The target was a DUF1573 domain-containing protein with the sequence: MKKHLYSLMILSLMTLGLNAQDNSKKAPAANPNAPEISFESEMHDYGTIPYGGNGTYEFKFTNTGKEPLVISNARGSCGCTVPSWPKEPILKGHTGVINVHYDTKRPGPFTKTVTVSSNGTTAEKVLTIKGVVESKEQTESGTPVKKDNSMAPKETSTPFAN

The starting binder was a nanobody, numbered sequentially along its chain: QVQLQESGGGLVQPGGSLRLSCAASGFTLIEHVNYWVRQAPEKGLEWVSTIEPGGGSTYYKDSVKGRFTVSRDNAKNTLYLQMNSLKPEDAAQYYCATISLRPGGREYRGQGTQVTVSS

A model of the two together, with the target as the first chain:
Amino acid sequence: MKKHLYSLMILSLMTLGLNAQDNSKKAPAANPNAPEISFESEMHDYGTIPYGGNGTYEFKFTNTGKEPLVISNARGSCGCTVPSWPKEPILKGHTGVINVHYDTKRPGPFTKTVTVSSNGTTAEKVLTIKGVVESKEQTESGTPVKKDNSMAPKETSTPFAN
Amino acid sequence: QVQLQESGGGLVQPGGSLRLSCAASGFTLIEHVNYWVRQAPEKGLEWVSTIEPGGGSTYYKDSVKGRFTVSRDNAKNTLYLQMNSLKPEDAAQYYCATISLRPGGREYRGQGTQVTVSS
């Protein structure tokens, strides 16, 4: 005999719950067509670089989602690592690059990161660069192998070698 | 509900000017990335201009730099594209669009407004 009263109370609670859920859903949950940023590689090793040498690299990515991808920020782990990124939206299946510049006037081994922020389902992607910068003395002394072979004889057909 | 409504298109002579408007409702433009894209017949969508959230840094396709200006009136929740020195190659359907910067944030795009450039 009290089914109608309980049904009314349950319906009221469900209505309040639905309204609360509707208000919380104004910030939409999952987007099944959401953009997704996909890098060809998330790591680059420069190897050994001369002092003041070329510290640039392009991390290529593709939007593998269905809606436009927007890069909102890219930030290096130090001021020595300076990224740049495209400002246009990257459409479905299109590519872009994160251009990274490392300050190669900092001798020694390094490992640095770039954090790329976007509206992709993976909000932050971490890219890594690493390498070794020669000291200024090494570079100025002609340490690189290609330039410093003058002390090694070029005699490929010496008498004892024949 | 999210809506974007473009207006201000029309017929103009080469060298003429138009101002496009995009009125937004159901969300606040300043919190999103806002941009203009255009589509000429038989062509894909082409990015024209972007204005960032907040401080409103602006960016332009090279072919429109110096001729087009994107702006936002926050009190009216309206995006603008001032188009000066119009050329025949600017003729297209112009769409305003917005993207939330949240992870998985979707694009909302208006129905567009037609710009025709002819003598």

All structures and binding effects described here were computed, and none was measured.

The first variant, R102H + E107I, altered the binder's CDR3. Arg102 had only grazed target Asn119, while Glu107 had rested against target Pro68 and hydrogen-bonded through its backbone to target Glu67. With these mutations, predicted binding came out weaker than for the starting sequence, which remained the working design. His102 stayed marginal, and Ile107 contacted Glu67 and Pro68 without the hydrogen bond. That loss may have mattered, although the mutations were not tested separately.

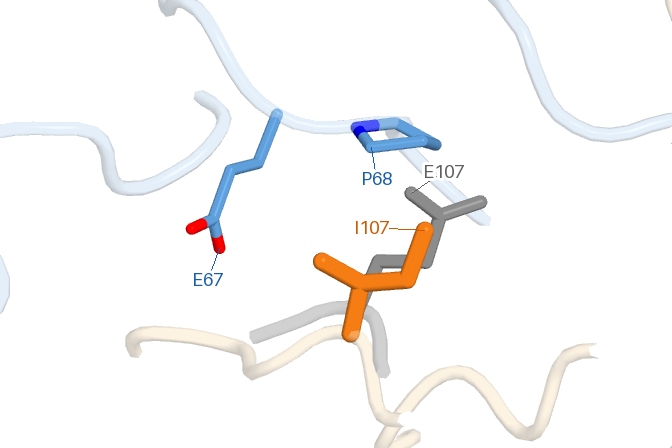
E107I is shown beside target Glu67 and Pro68, with the old side chain gray, the new one orange and target residues blue. Dashes in these pictures mark polar contacts in a single prediction; only those that persist from model to model count as bonds in the text.

P103A replaced a CDR3 proline that lay against target Ala123. Placed in the working design, it seemed inconsequential for predicted binding and was not kept. Alanine made the same contact, suggesting that a small nonpolar side chain could stand in for the proline ring.

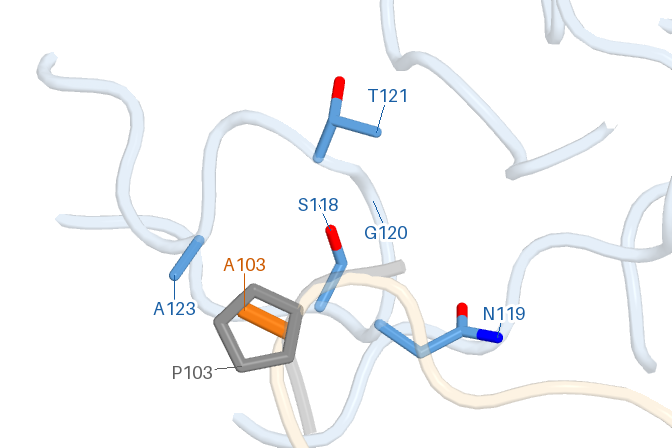
P103A is shown with target Ser118, Asn119, Gly120, Thr121 and Ala123.

Y59S + G105H changed CDR2 Tyr59, which leaned on target Lys87, and CDR3 Gly105, which skirted target Asn31, Pro35, Glu67 and Asn119. The pair was predicted to give a poorer binder than the working design and was dropped. Ser59 only brushed target Glu88, and His105 kept faint contact with Asn31 and Glu67. Either the lost aromatic packing or reduced loop flexibility could have been responsible.

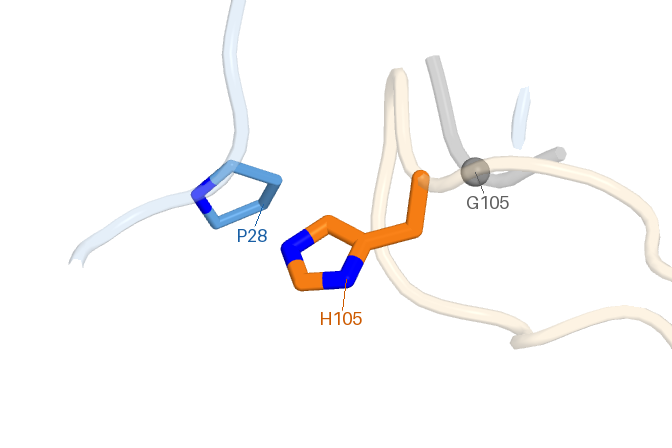
G105H is shown with target Pro28.

H32R changed a CDR1 residue that had no persistent contact with the target. Calculations indicated that it favored complex formation, and it entered the working design. Arg32 made no persistent contact either. Elsewhere, binder Tyr35, Trp47 and Thr50 gained contacts with target Pro68, Leu91 and Pro89, respectively, while binder Leu101 lost target Ser72. The benefit was probably indirect, perhaps through closer seating of the neighboring binder surface.

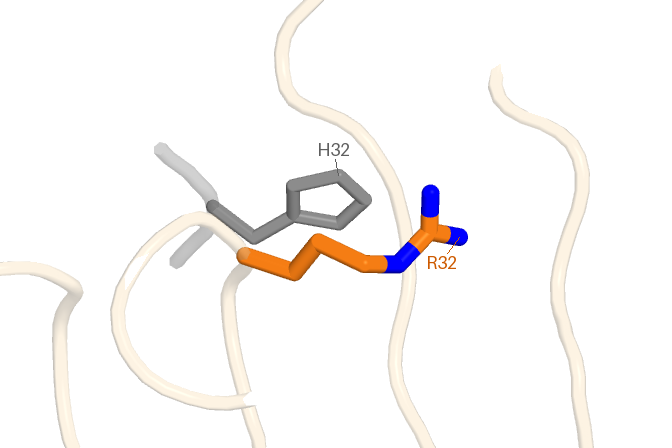
H32R is shown with no target residue close enough to be drawn.

G104L + E107R changed two CDR3 residues. The Gly104 backbone had hydrogen-bonded to target Asn31 and the main chain of target Asn119 and Gly120. Glu107 had contacted target Pro68 and Glu67, bonding to the latter through its backbone despite their like charges. Modelled binding came out far weaker than for the working design, and the pair was discarded. The variant could not be placed reliably on the target. Leucine may have distorted the loop, and any attraction between arginine and Glu67 was apparently insufficient.

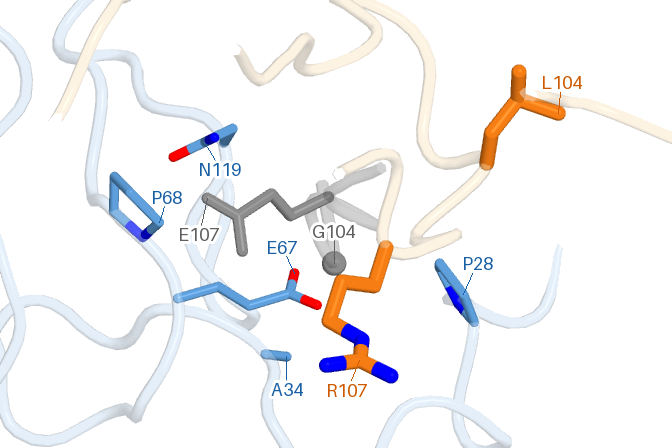
G104L + E107R is laid onto the earlier design's pose, with target Pro28, Ala34, Glu67, Pro68 and Asn119.

Y35W enlarged a CDR1 residue that sat against target Pro68 and Pro89. In the working design, it appeared strongly unfavorable to predicted binding, so tyrosine stayed. Trp35 kept both prolines and also reached target Leu91, leaving the result unexplained by contacts alone. Aromatic rings commonly stack well on proline, but the larger indole may have fitted this space poorly.

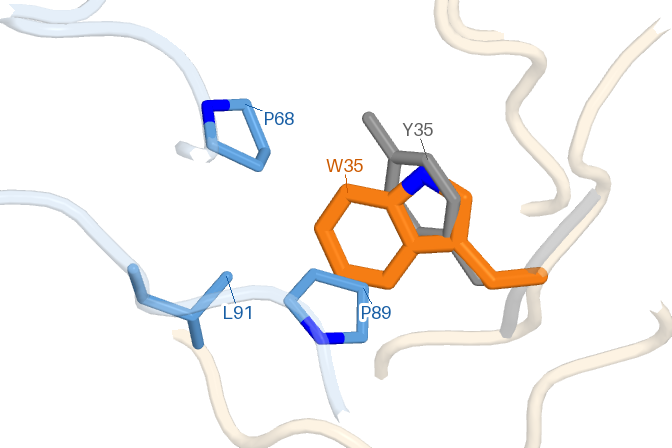
Y35W is shown with target Pro68, Pro89 and Leu91.

Y59W + P103N replaced the binder residues touching target Lys87 and Ala123, respectively. Against the working design, it was predicted to leave a far poorer binder and was set aside. Trp59 still met Lys87, but Asn103 had no lasting contact. The binder shifted, gaining contacts with target Lys87 and Val70 but losing those that had appeared with H32R. The bulkier ring or the loss of nonpolar contact at position 103 could have unseated it.

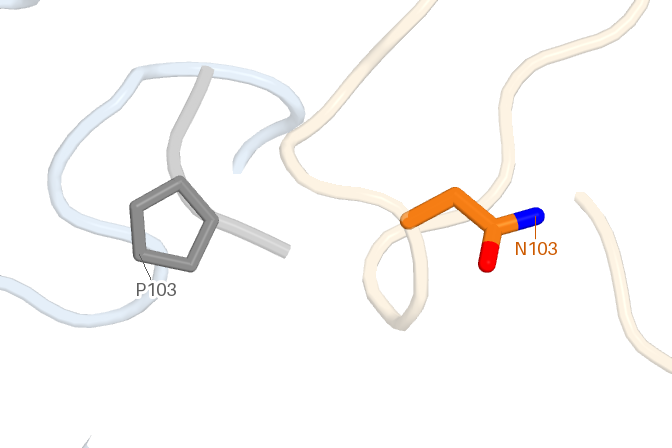
P103N is shown with the old binder laid onto the new pose and no target residue near enough to draw.

R102K + R106Y replaced two CDR3 arginines. Arg102 had lightly touched target Asn119, while Arg106 had lain against target Asn31 and made a backbone hydrogen bond to target Glu67. Calculations indicated that the pair favored complex formation, and both mutations joined the working design. The pose shifted, with Lys102 still peripheral and Tyr106 keeping the backbone bond while meeting target Ala27 and Pro28. Its ring may have suited those nonpolar residues, but neither mutation could be credited alone.

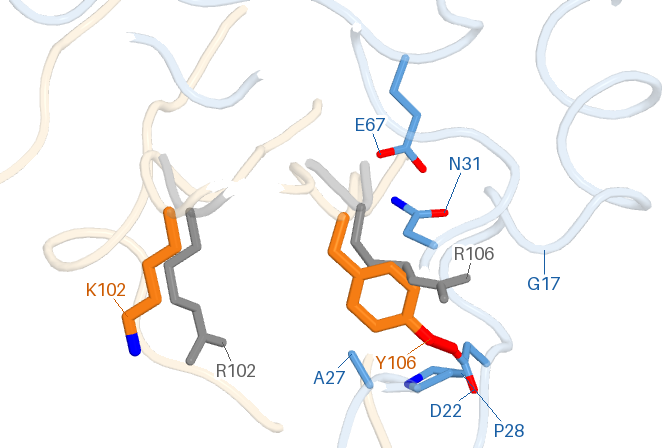
R102K + R106Y is shown with the old binder laid onto the new pose, near target residues including Ala27, Pro28, Asn31 and Glu67.

T50N + Y106E changed CDR2 Thr50, which touched target Pro89, and the new tyrosine beside target Ala27 and Pro28. Predicted binding came out stronger than for the working design, and both mutations were carried forward. The pose moved again. Asn50 kept Pro89 and added a hydrogen bond to the backbone of target Lys87, whereas Glu106 retained only the backbone bond to target Glu67. The longer reach of the asparagine amide offered a plausible explanation, although its effect was not isolated.

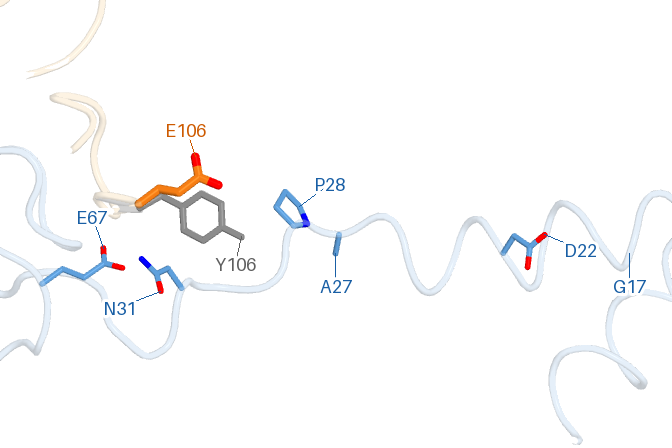
Y106E is shown with target Gly17, Asp22, Ala27, Pro28, Asn31 and Glu67.

S100L replaced a CDR3 serine whose backbone hydrogen-bonded to target Asn119. Introduced into the working design, it seemed unfavorable to computed binding and was not retained. Leu100 merely brushed Asn119. Backbone bonds from binder Gly105 to Asn119 and binder Glu106 to target Glu67 also disappeared, as did contact between binder Val37 and target Leu91. The larger side chain probably disturbed the loop shape that aligned these bonds.

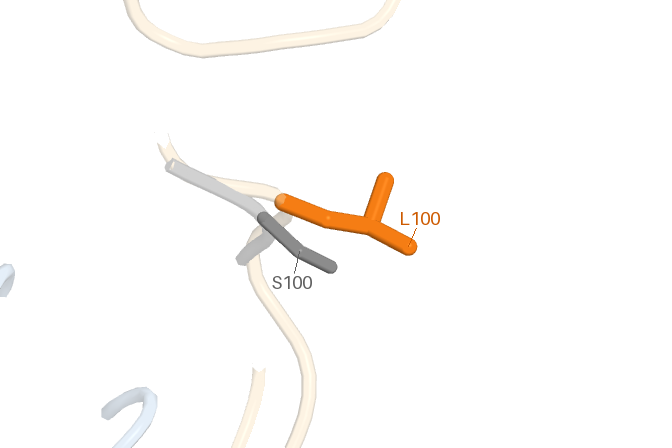
S100L is shown with the old binder laid onto the new pose and no target residue within drawing range.

Y35H + Y59R exchanged two binder tyrosines, the first lying on target Pro68 and Pro89 and the second on target Lys87. The variant was predicted to be a far poorer binder than the working design and was dropped. His35 kept only Pro68, and Arg59 contacted Lys87 and target Glu88. Binder Ile99 gained contacts, but Asn50 lost its bond to Lys87. Reduced cover of the prolines and that missing bond may both have contributed.

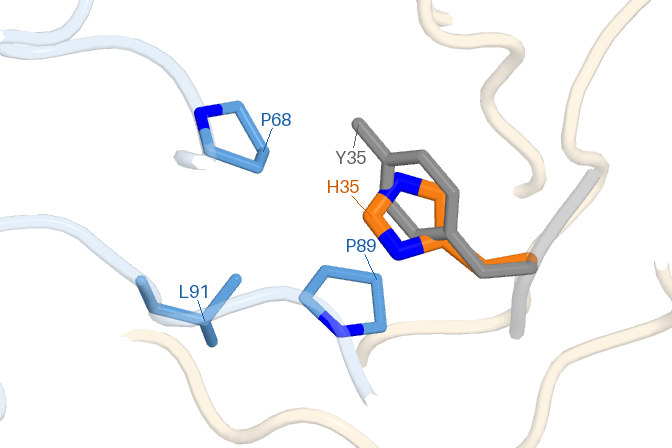
Y35H is shown with target Pro68, Pro89 and Leu91.

Y59D + E107R altered the binder tyrosine beside target Lys87 and the glutamate engaging target Glu67 and Pro68. Calculations indicated that it strongly disfavored complex formation, leaving the working design unchanged. No dependable bound arrangement emerged, so contacts could not explain the result. Each new charge was opposite to that of its former target neighbor, suggesting that charge matching alone was a poor guide here.

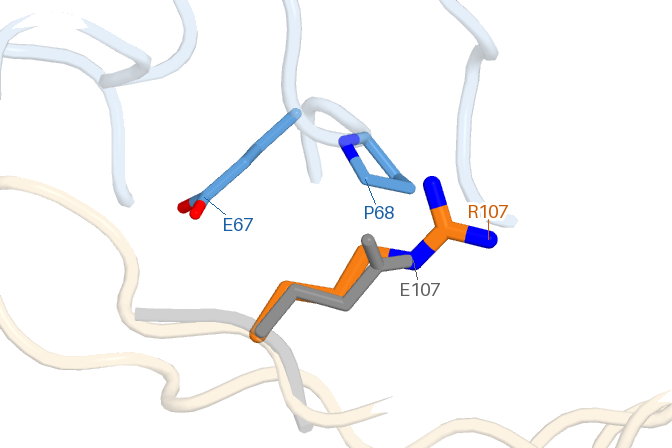
E107R is shown with the variant laid onto the earlier design's pose, beside target Glu67 and Pro68.

N50F replaced the CDR2 asparagine that bonded to the target Lys87 backbone and touched target Pro89. With this mutation, modelled binding came out far weaker than for the working design, and asparagine was retained. Phe50 spread across target Lys87, Glu88 and Pro89, but its ring could not supply the hydrogen bond. Binder Tyr35 and Val37 also lost target Pro89 and Leu91, respectively, suggesting that the added bulk displaced neighboring contacts.

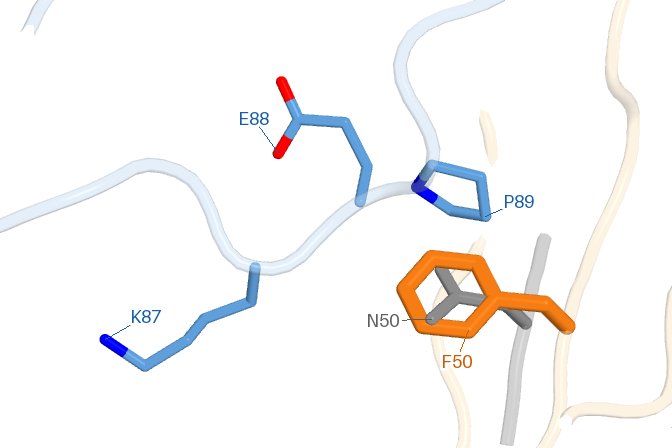
N50F is shown with target Lys87, Glu88 and Pro89.

E106H changed a CDR3 residue whose only contact was its backbone bond to target Glu67. In the working design, it appeared to make little difference to predicted binding and was not adopted. His106 preserved the bond and added contact with target Asn31. The main chain therefore seemed to matter more than the choice between these side chains.

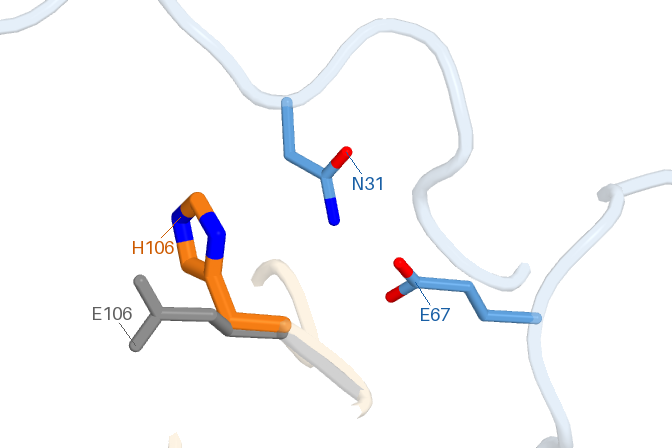
E106H is shown with target Asn31 and Glu67.

Y59D + L101H changed binder Tyr59, next to target Lys87, and CDR3 Leu101, which rested on target Val70. Relative to the working design, the pair was predicted to yield a poorer binder and was discarded. Asp59 sat near the like charge of target Glu88, His101 only skimmed target Ser118 and Asn119, and binder Asn50 lost its hydrogen bond. Charge repulsion and lost hydrophobic contact were both plausible causes.

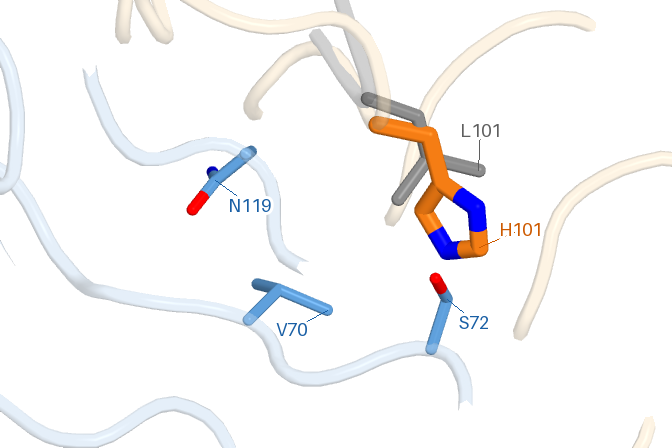
L101H is shown with the old binder laid onto the new pose, beside target Val70, Ser72 and Asn119.

Y35I + G104S replaced the binder tyrosine covering target Pro68 and Pro89 and the glycine bonded to target Asn31, Asn119 and Gly120. Calculations indicated that the pair disfavored complex formation, and the working design was kept. Ser104 preserved the glycine's backbone bonds, but Ile35 reached only Pro89. Binder Asn50 and Glu106 lost their hydrogen bonds, while Gly105 gained one to Asn31. Removal of the aromatic ring may have been costly, though an effect of serine could not be excluded.

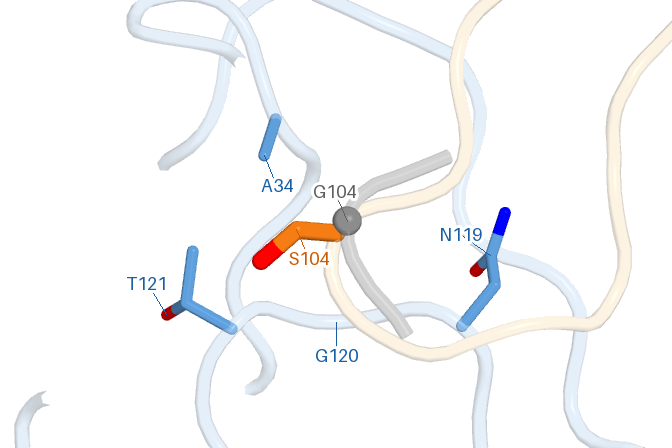
G104S is shown with target Ala34, Asn119, Gly120 and Thr121.

The best design overall carried H32R + T50N + R102K + R106E and was predicted to bind far better than the starting nanobody, with a confidently modelled interface. Its sequence was: QVQLQESGGGLVQPGGSLRLSCAASGFTLIERVNYWVRQAPEKGLEWVSNIEPGGGSTYYKDSVKGRFTVSRDNAKNTLYLQMNSLKPEDAAQYYCATISLKPGGEEYRGQGTQVTVSS

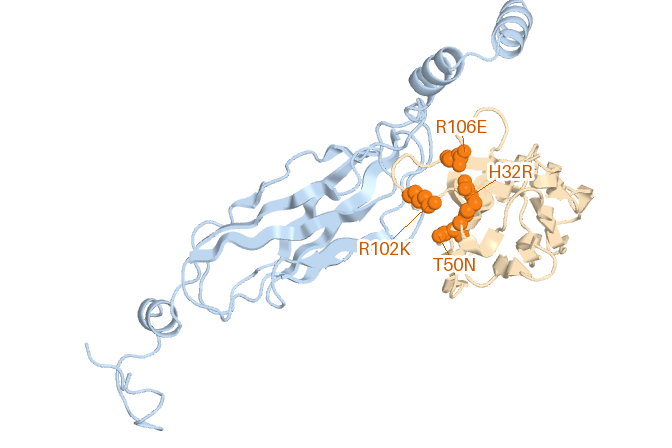
The whole final complex is shown with the target pale blue, the binder pale orange and side chains differing from the start as orange spheres.

Overall, the predictions favored a closely fitted aromatic and aliphatic surface over target Pro68, Val70 and the stretch from Lys87 to Leu91. Binder Val33, Tyr35, Val37, Trp47, Tyr59, Ile99 and Leu101 supplied it. Tyrosine was preferred to tryptophan at position 35, and every variant lacking Tyr59 fared worse, although each carried a second mutation. Position 50 was best served by a compact polar side chain, asparagine, able to bond to the target Lys87 backbone. Arg32 appeared to help from outside the contact surface.

In CDR3, the predictions favored preserving the backbone hydrogen bonds from Ser100, Gly104, Gly105, Glu106 and Glu107 to the target patch of Asn31, Glu67, Asn119 and Gly120. This pointed to small residues at binder positions 100, 104 and 105 and glutamate at 107, though among these only position 100 was tested alone. Position 103 accepted proline or alanine, and position 106 accepted glutamate or histidine. The predictions argued against adding bulk at positions 35, 50 and 100, and against trading existing packing or hydrogen bonds for an apparent charge match.